The target is the FZ domain of human Smoothened: GRAAPCEPLRYNVCLGSVLPYGATSTLLAGDSDSQEEAHGKLVLWSGLRNAPRCWAVIQPLLCAVYMPKCENDRVELPSRTLCQATRGPCAIVERERGWPDFLRCTPDRFPEGCTNE

The starting antibody Fv, numbered sequentially along each chain (H: heavy, L: light; target residues have no prefix): VH: EVQLLESGGGLVQPGGSLRLSCAASGFTIDLDYISWVRQAPGKGLEWVSSILGVINIKYYADSVKGRFTISRDNSKNTLYLQMNSLRAEDTAVYYCAREDLLFGARGPQSIVWGQGTTVTVSS VL: QAVLTQPASLSASPGASASLTCTLRSGIRVDYKAIYWYQQKPGSPPQYLLRYHSDSEKQQGSGVPSRFSGSKDASANAGILLISGLQSEDEADYYCMIKKKGKKVFGGGTKLTVL

Here is the predicted structure of the unmutated complex.
């Protein structure tokens, strides 16, 4: 994990799935500084419902970035495998607007060898 | 081209009211994080109020809470600042500023400021 | 007491570098904050320069030369704006900003003089 200010979840559902933990951090979601801001950004991604192959694979990545598990002042980082799995099916994202910097599959944000559900 | 144009400034007496407008072009105002920021003569920047687009959350500085109301009219693509119970210390140039929530990591249009409108609160 | 503290003024020679600091109040860790920087020339609105969170999470504003860069000094709990190769047109007021609990907080500004 990465050092982060953990806070109790204000939203216990991410894109239709109930989260199995009670605390999160906004540290991974770009410059978001509140769960309300992170949630608002997350909701905007729902436009990808019109690209169902992308939508099916991107949801775990979005949830791990916008509403990650946080415990003992450490936030869990999603794996690079999870990040890379979205690039093919979600090529439309890069073509139309480009990926936000915090969603590019860099080694410091998306480590290898971790299993993230 | 993304642009913001403020209007509605003027001279008003203490205790009076004024409504500022921020007309947006080149983007839709309902999807963004848009703020009012003011600057008193010879002073620095002071954040006043913001609206977080799609979920319609509004924030206010303690100095204006209860007196100012931020709102928007999506049909006119315009943000408003209703200012009531005005005081001399509210005298400033008022700017609106926009931040693209979704894809703000790329491109020159991620954060844009308007030209400002001047409010003078004086007897 | 102030959430963000900037020195009121700074002077530097043309061609030199200027390092503008933005110190966060005790209790707010710079490691957790994206630091936004704005330039304002006399008679003009502020203009966005850049945002720095980390080397992998940063953004240069439109038309802003690469000689402007952001960084952090964790031991000083501060954001830093570095301007290298100073030119006369860099003479301006510079503001830092952070988001805090959904609100925005500006520093007091630094007047940069290029002599």
């Amino acid at each position: 994990g990465r050092a982060a200010p953990c806070e109790p979840l204000r939203y216990n559902v991410c894109l239709g799935s109930v989260l199995p933990y009670g605390a999160t951090s906004t540290l991974l979601a770009g410059d978001s500084d509140s769960q309300e801001e992170a949630h608002g950004k997350l909701v905007l991604w729902s436009g990808l419902r019109n690209a169902p192959r992308c939508w099916a694979v991107i949801q775990p990545l979005l949830c791990a970035v916008y509403m990650p598990k946080c415990e003992n002042d450490r936030v869990e980082l999603p794996s690079r495998t999870l990040c890379q799995a979205t690039r093919g099916p979600c090529a439309i994202v890069e073509r139309e607007r480009g990926w936000p910097d915090f969603l590019r599959c860099t080694p410091d944000r998306f480590p290898e060898g971790c299993t993230n559900e | 081209e993304v642009q913001l144009l403020e209007s509605g400034g003027g001279l008003v007496q203490p205790g009076g009211s004024l409504r500022l407008s921020c007309a947006a072009s080149g983007f839709t105002i309902d999807l963004d994080y848009i703020s009012w920021v003011r600057q008193a003569p010879g002073k620095g920047l002071e954040w006043v109020s913001s609206i977080l687009g799609v979920i319609n959350i509004k924030y206010y500085a303690d100095s204006v809470k209860g007196r100012f109301t931020i709102s928007r009219d999506n049909s006119k693509n315009t943000l408003y600042l209703q200012m009531n119970s005005l005081r001399a210390e509210d005298t400033a140039v008022y700017y609106c500023a926009r931040e693209d929530l979704l894809f703000g990591a790329r491109g020159p249009q991620s954060i844009v400021w308007g030209q400002g409108t001047t409010v003078t609160v004086s007897s | 007491q102030a959430v963000l503290t900037q020195p009121a003024s700074l002077s530097a020679s043309p061609g030199a570098s200027a390092s503008l600091t933005c110190t966060l109040r005790s209790g707010i860790r710079v490691d957790y904050k994206a630091i936004y920087w704005y330039q304002q020339k006399p008679g003009s609105p502020p203009q966005y320069l850049l945002r720095y969170h980390s080397d992998s999470e940063k953004q240069q504003g439109s038309g802003v030369p690469s000689r402007f860069s952001g960084s952090k000094d964790a031991s000083a709990n501060a954001g830093i704006l570095l301007i290298s190769g100073l030119q006369s047109e860099d003479e301006a007021d510079y503001y830092c900003m952070i988001k805090k609990k959904g609100k925005k907080v500006f520093g007091g500004g630094t007047k940069l003089t290029v002599l």

All structures and binding changes here are computed predictions, not measurements.

## Variant 1: three prolines and a histidine

The replacements are H:Phe103 to Pro, H:Ala105 to Pro, L:Tyr32 to His and L:Lys100 to Pro. The original heavy-chain pair sits around target Pro100, L:Tyr32 covers Ala3 through Pro5 and Leu27, and the L:Lys100 backbone hydrogen-bonds to Asp33.

The set seems to hurt predicted binding badly. No reliable pose emerges; the prolines may distort both CDR3 loops, but no single cause is isolated.

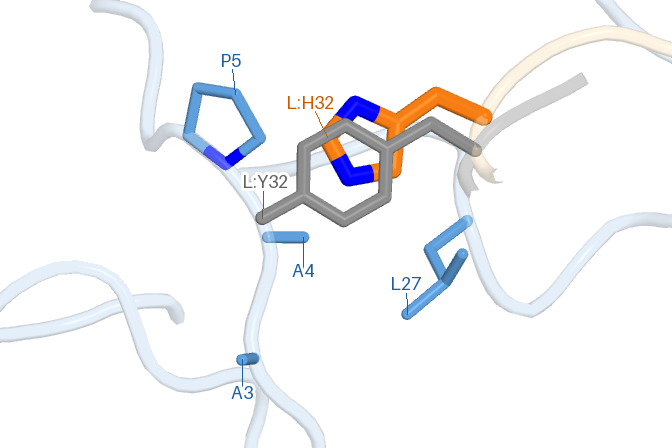
L:Tyr32 to His, with the old side chain gray, the new one orange and target Ala3, Ala4, Pro5 and Leu27 blue. Throughout, dashed lines are the polar contacts of just the one model drawn; a bond that most other predictions lack is treated as absent in the text.

## Variant 2: lysine and tryptophan in the CDR2 loops

H:Leu52 to Lys accompanies L:Glu57 to Trp. The leucine grazes target Glu36 and Glu37, while the glutamate lies against Asp101 and Phe102 and salt-bridges Arg109.

The result is a much looser predicted binder than the running best. It cannot be placed confidently, so losing the salt bridge is only a possible explanation.

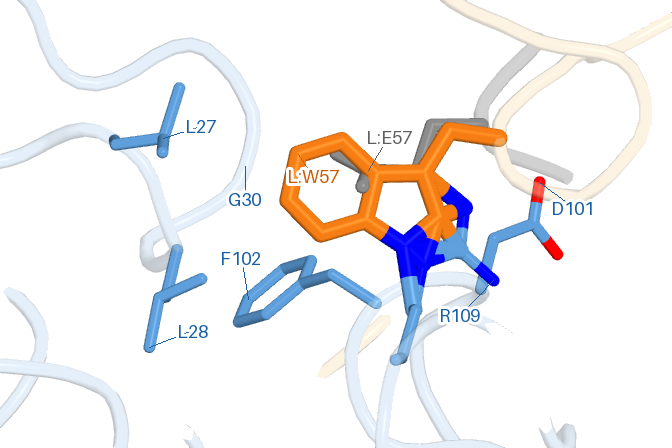
L:Glu57 to Trp, with target Asp101, Phe102 and Arg109.

## Variant 3: two CDR-L2 positions

L:His53 to Gln changes a residue brushing target Leu27 and Gly30, and L:Ser56 to Trp changes one hydrogen-bonded to Asp108.

With both, the complex is expected to be about as stable as before, and neither is kept. The glutamine makes no steady contact. The tryptophan covers Thr106 through Asp108 and gains a backbone hydrogen bond with Arg104, perhaps offsetting the lost serine bond.

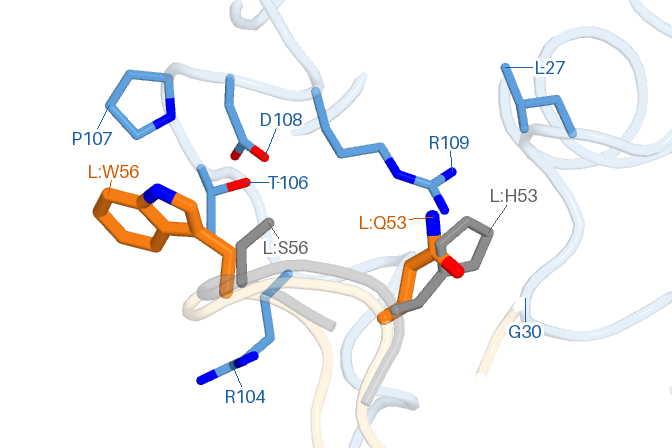
L:Ser56 to Trp and L:His53 to Gln, with target Leu27, Gly30, Arg104 and Asp108.

## Variant 4: tyrosine in CDR-H3

H:Leu101 to Tyr enlarges a side chain resting on target Lys41.

It seems binding-neutral in the prediction and is not kept. The tyrosine only skims Lys41 and Leu44, while neighbouring H:Leu102 trades Leu44 for Lys41, Tyr66 and Phe102, suggesting that the loop compensates.

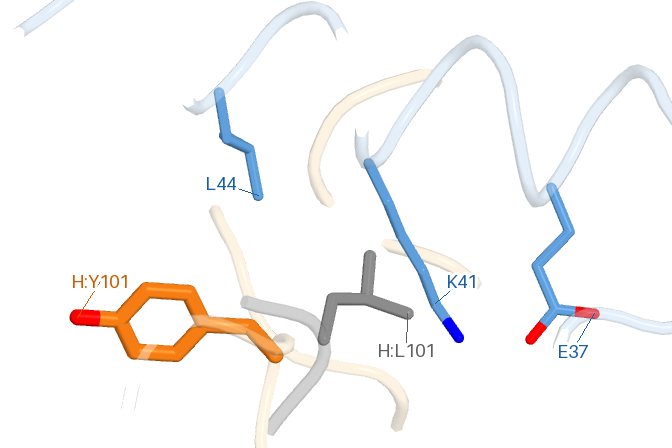
H:Leu101 to Tyr, with target Glu37, Lys41 and Leu44.

## Variant 5: glutamate and methionine

H:Phe103 to Glu comes with L:Asp31 to Met. The phenylalanine packs against target Trp45, Arg97 and Pro100; the aspartate hardly reaches Leu27.

The variant is modelled as about as tight as the running best, which stays. The glutamate salt-bridges Lys41 but sits near acidic Asp31, and the methionine has no lasting partner. The aromatic ring appears replaceable.

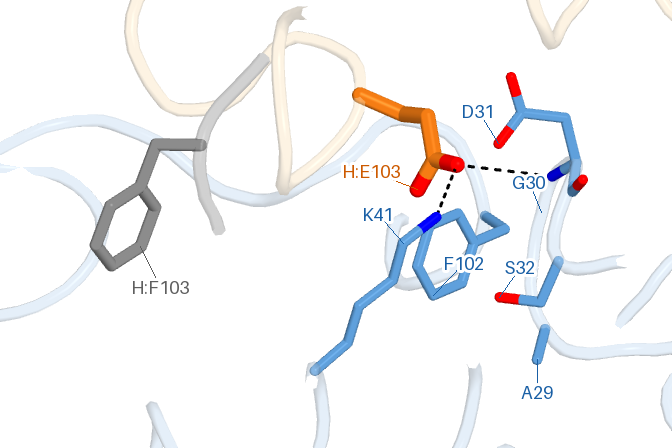
H:Phe103 to Glu in superposed poses, with target Asp31, Lys41 and Phe102.

## Variant 6: two charge changes

H:Glu99 to Asn removes an acid close to target Asp31 and Glu37, and L:Ser56 to Arg replaces the hydrogen-bond partner of Asp108.

Assuming both replacements, the complex is predicted to be less stable. The asparagine has no steady contact, and the arginine pairs with Asp108 but approaches Arg2. The pose shifts, and lost packing by H:Leu101 and L:Tyr32 may outweigh the new salt bridge.

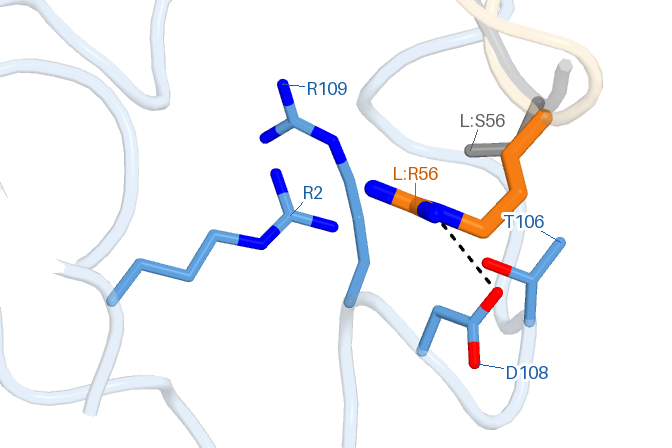
L:Ser56 to Arg, with target Arg2, Asp108 and Arg109.

## Variant 7: lysine and aspartate in the CDR2 loops

H:Leu52 to Lys, beside target Glu36 and Glu37, now joins L:Glu57 to Asp, which shortens the acid paired with Arg109.

The pair seems to hurt computed binding severely, leaving no dependable pose. The lysine shared with variant 2 may fit poorly, or L:Glu57 may need its full reach; these variants cannot separate the two.

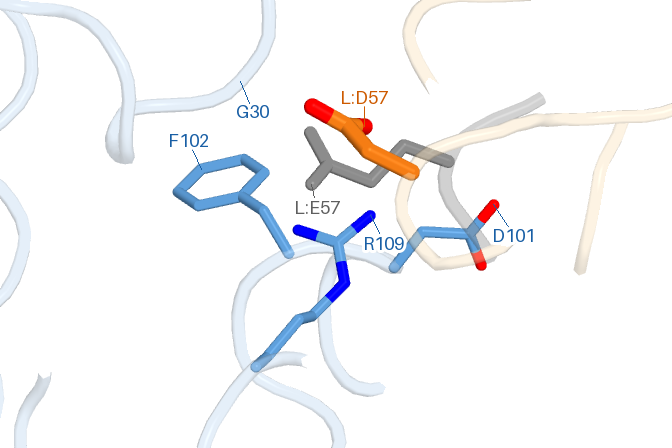
L:Glu57 to Asp, with target Asp101, Phe102 and Arg109.

## Variant 8: tyrosine in CDR-L1

L:Lys33 to Tyr replaces a side chain salt-bridged to target Asp33.

The resulting binder is predicted to be looser than the running best, still the starting design. The tyrosine scarcely meets Asp33, and some packing elsewhere disappears. This lone replacement suggests that the charge pair matters.

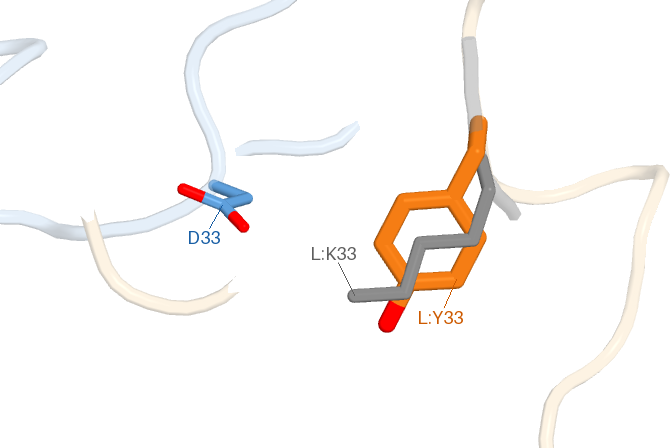
L:Lys33 to Tyr, with target Asp33.

## Variant 9: CDR-H1 and CDR-H3

H:Leu31 to Glu is paired with H:Arg106 to Lys. The leucine grazes target Leu44, and the arginine rests on Gly98.

With both, the complex is expected to be slightly more stable, and this becomes the running best. H:Glu31 packs against Leu44. H:Lys106 lies along Arg97 and Gly98 and binds both the acid and backbone of Glu94, a plausible but unisolated source of the gain.

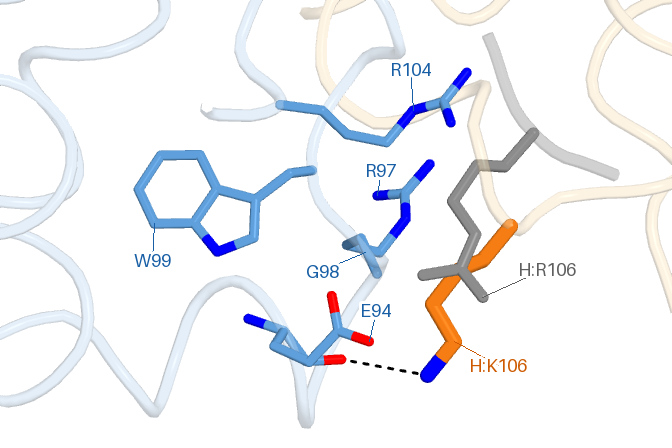
H:Arg106 to Lys, with target Glu94, Arg97 and Gly98.

## Variant 10: glutamine and proline in CDR-H3

H:Glu99 to Gln neutralizes the acid near target Asp31, while H:Ala105 to Pro changes a residue skimming Trp99 and Pro100.

The pair seems neutral for predicted binding and is dropped. The glutamine finds no steady partner. The proline meets Leu44, Trp45 and Leu48, but H:Leu101 loses Lys41 and H:Lys106 loses its Glu94 backbone bond, so the changes may cancel.

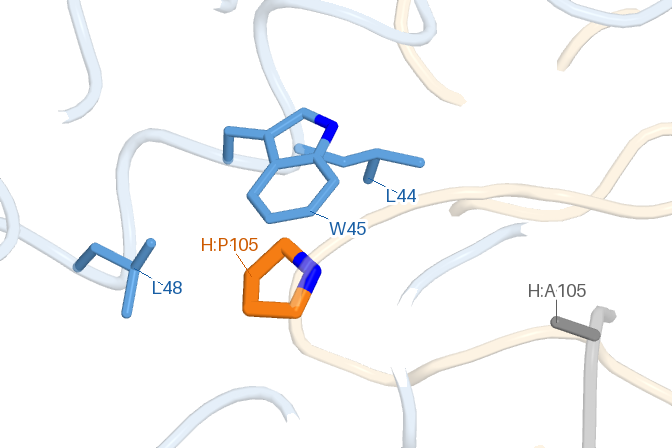
H:Ala105 to Pro in superposed poses, with target Leu44, Trp45 and Leu48.

## Variant 11: valine and aspartate

H:Ile57 to Val trims a side chain against target Glu36, and H:Gly107 to Asp alters a position without steady contacts.

The result is computed to bind about as tightly as the running best and is not kept. Valine still reaches Glu36 and aspartate merely brushes Arg97, consistent with little change.

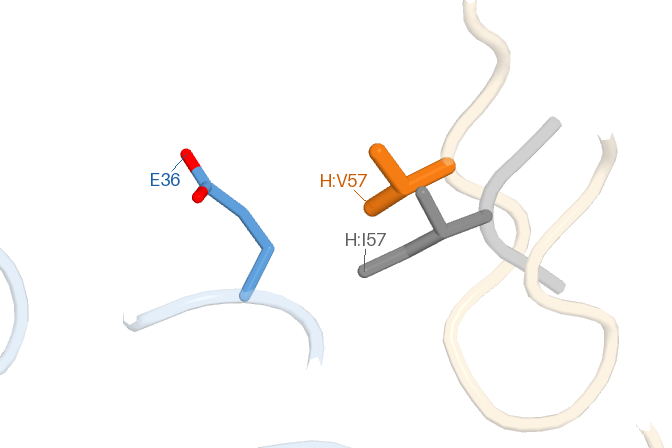
H:Ile57 to Val, with target Glu36.

## Variant 12: tyrosine and arginine

H:Leu102 to Tyr comes with L:Tyr36 to Arg. The leucine contacts target Leu44 and Trp45, and L:Tyr36 hydrogen-bonds to Asp31.

Given both, predicted stability is about unchanged, so the running best stays. The new tyrosine bonds to the backbone of Arg97 through Trp99, and the arginine salt-bridges Asp31. Contacts lost by H:Lys106 may offset these gains.

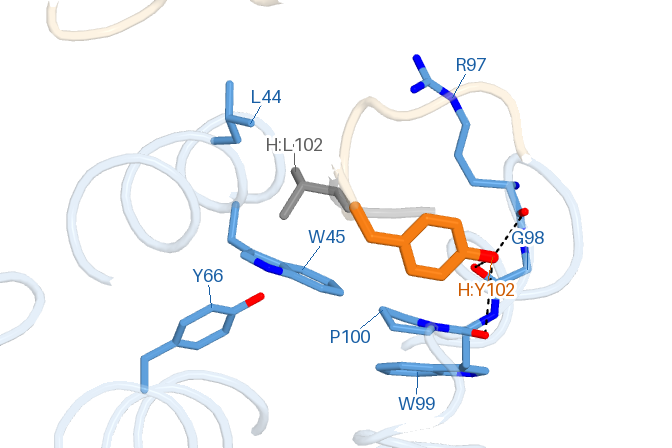
H:Leu102 to Tyr, with target Leu44, Trp45 and Arg97 through Pro100.

## Variant 13: all three heavy loops and CDR-L1

The replacements are H:Tyr33 to Lys, H:Leu52 to Ile, H:Asp100 to Leu and L:Ala34 to Thr. Beforehand, the tyrosine grazes target Glu37, the leucine packs against it, the aspartate salt-bridges Arg97 and the alanine touches Asp31.

The set seems to help predicted binding, and all four are carried forward. H:Lys33 salt-bridges Glu37 and H:Ile52 keeps the packing there, while H:Leu100 and L:Thr34 make little or no contact. A better fit to the Glu37 helix is a likely reason, though credit cannot be divided.

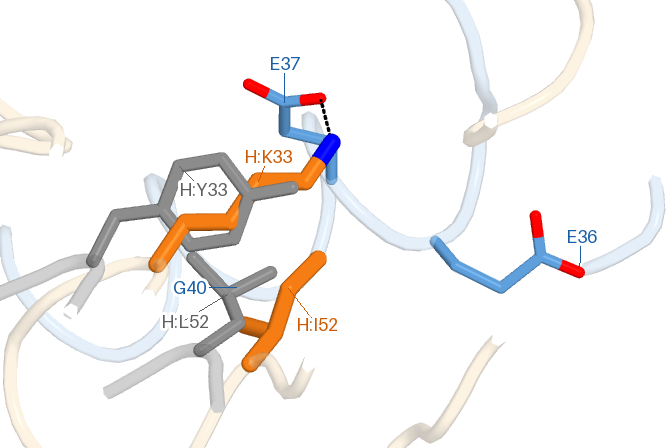
H:Leu52 to Ile and H:Tyr33 to Lys, with target Glu36, Glu37 and Gly40.

## Variant 14: three asparagines and an isoleucine

This variant combines H:Lys33 to Asn, H:Gly104 to Asn, L:His53 to Ile and L:Lys101 to Asn. The lysines pair with target Glu37 and Glu7 respectively; the glycine skims Arg97 through Pro100, and the histidine skims Leu27.

It is modelled as about as tight as the running best and is not kept. Both salt bridges go and the isoleucine stays peripheral, while H:Asn104 packs against Arg97. Neither bridge appears indispensable here.

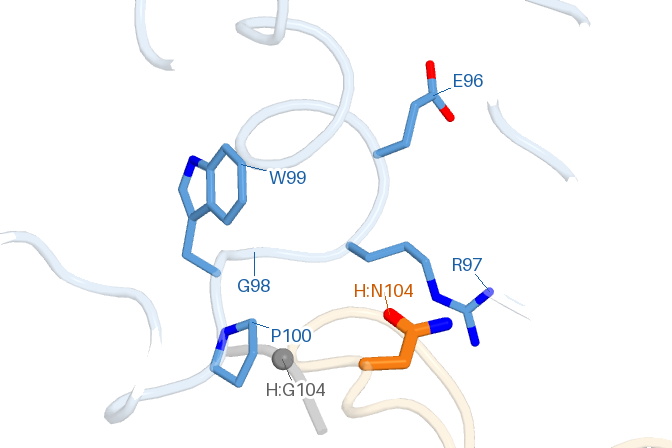
H:Gly104 to Asn, with target Glu96 through Pro100.

## Variant 15: two lysines and two amides

H:Tyr59 to Lys, H:Leu102 to Gln, L:Tyr36 to Lys and L:Lys58 to Asn come together. The tyrosines hydrogen-bond to target Ser34 and Asp31 respectively, the leucine contacts Lys41, Leu44 and Trp45, and the L:Lys58 backbone binds Asp101.

With all four, the complex is expected to be about as stable, and none is kept. The new lysines pair with Glu36 and Asp31, the glutamine bonds to Arg97, and the backbone bond survives. These look like even exchanges.

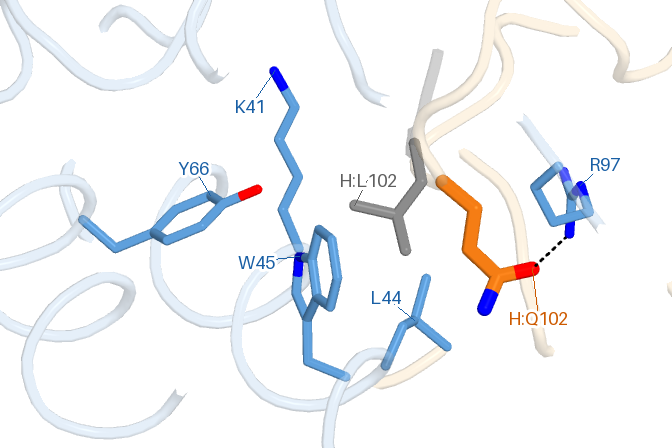
H:Leu102 to Gln, with target Lys41, Leu44, Trp45 and Arg97.

## Variant 16: lysine in CDR-L2

L:His53 to Lys changes a residue that only brushes target Leu27.

It seems to help computed binding and joins the running best. The lysine hydrogen-bonds to the backbones of Leu27 and Gly30. Its long, flexible side chain probably brings an amine to carbonyls that glutamine and isoleucine leave unengaged in variants 3 and 14.

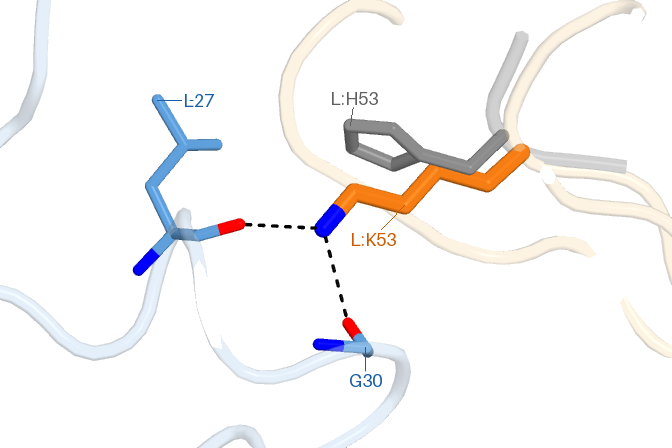
L:His53 to Lys, with target Leu27 and Gly30.

## Variant 17: tryptophan in CDR-H3

H:Leu101 to Trp enlarges the side chain now resting on target Lys41 and Leu44.

The result is a looser predicted binder than the running best. The tryptophan sits on Pro100 and Phe102 instead, and CDR-H2 loses contacts along the Glu36 helix. Since tyrosine is tolerated in variant 4, the larger indole may exceed the available room.

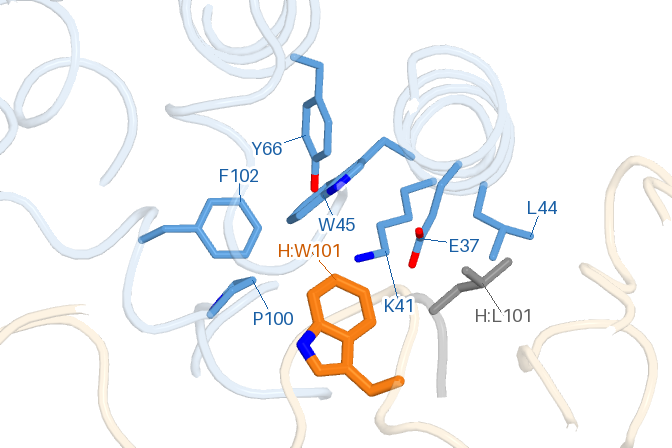
H:Leu101 to Trp, with target Lys41, Leu44, Pro100 and Phe102.

## Variant 18: four light-chain positions

The replacements are L:Tyr32 to Leu, L:Tyr36 to Leu, L:Lys53 to Trp and L:Lys100 to Tyr. L:Tyr32 covers target Ala3 through Pro5 and Leu27; the others supply hydrogen bonds to Leu27, Gly30, Asp31 and Asp33.

Assuming all four, the complex is predicted to be far less stable. The pose shifts: L:Leu32 meets Arg2 and Leu27, L:Trp53 moves to Asp108 and Arg109, and the other two disengage. Losing the polar network is a likely cause.

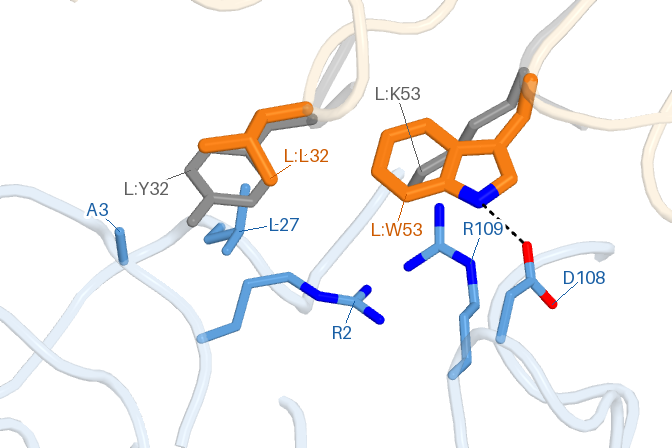
L:Tyr32 to Leu and L:Lys53 to Trp in superposed poses, with target Arg2, Leu27, Asp108 and Arg109.

## Variant 19: three tyrosines and a valine

H:Leu101 to Tyr and H:Leu102 to Tyr accompany L:Tyr32 to Val and L:Glu57 to Tyr. The leucines cover target Lys41, Leu44 and Trp45, L:Tyr32 holds the Pro5 patch, and L:Glu57 pairs with Arg109.

The set seems to hurt predicted binding greatly, with no reliable pose to explain why. Both light-chain positions also change in earlier large losses, but never alone.

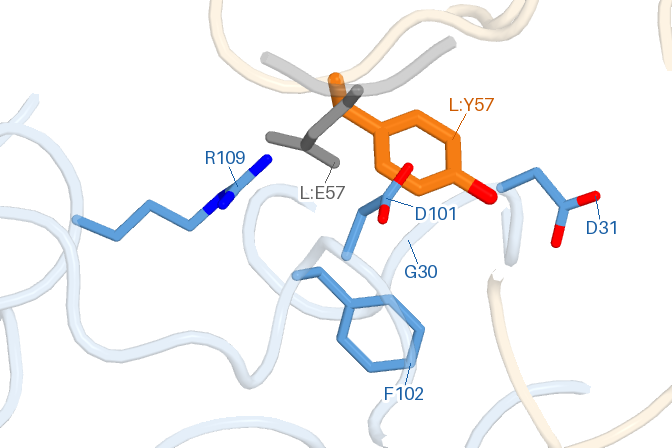
L:Glu57 to Tyr, with target Asp101, Phe102 and Arg109.

## What the predictions favor

The overall best is variant 16, which includes the replacements from variants 9 and 13 and is predicted to bind far better than the start, with a confidently modelled interface: VH: EVQLLESGGGLVQPGGSLRLSCAASGFTIDEDKISWVRQAPGKGLEWVSSIIGVINIKYYADSVKGRFTISRDNSKNTLYLQMNSLRAEDTAVYYCARELLLFGAKGPQSIVWGQGTTVTVSS VL: QAVLTQPASLSASPGASASLTCTLRSGIRVDYKTIYWYQQKPGSPPQYLLRYKSDSEKQQGSGVPSRFSGSKDASANAGILLISGLQSEDEADYYCMIKKKGKKVFGGGTKLTVL

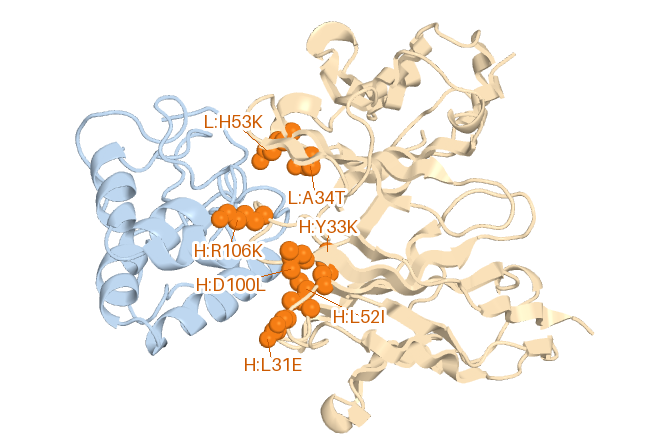
The final complex, with the target pale blue, the binder pale orange and changed side chains as orange spheres.

The predictions favor positive charges and hydrogen-bond donors facing target Leu27 through Glu37. L:Lys53 and L:Lys33 have the clearest support, each from a single replacement. L:Lys99 and H:Lys33 extend that network, although the latter appears replaceable. Tyrosine, arginine and lysine all seem acceptable at L:36, and H:Lys106 reaches a separate acid, Glu94.

Along target Glu36 through Trp45, they favor moderate aliphatic side chains: H:Ile52, H:Val54, H:Ile55, H:Ile57 and H:Leu101, with more latitude at H:102.

They argue against tryptophan at H:101 and tyrosine at L:33. On the less direct evidence of combined replacements, they also favor keeping L:Tyr32, L:Glu57 and L:Lys100, and avoiding lysine at H:52 or several CDR3 prolines at once.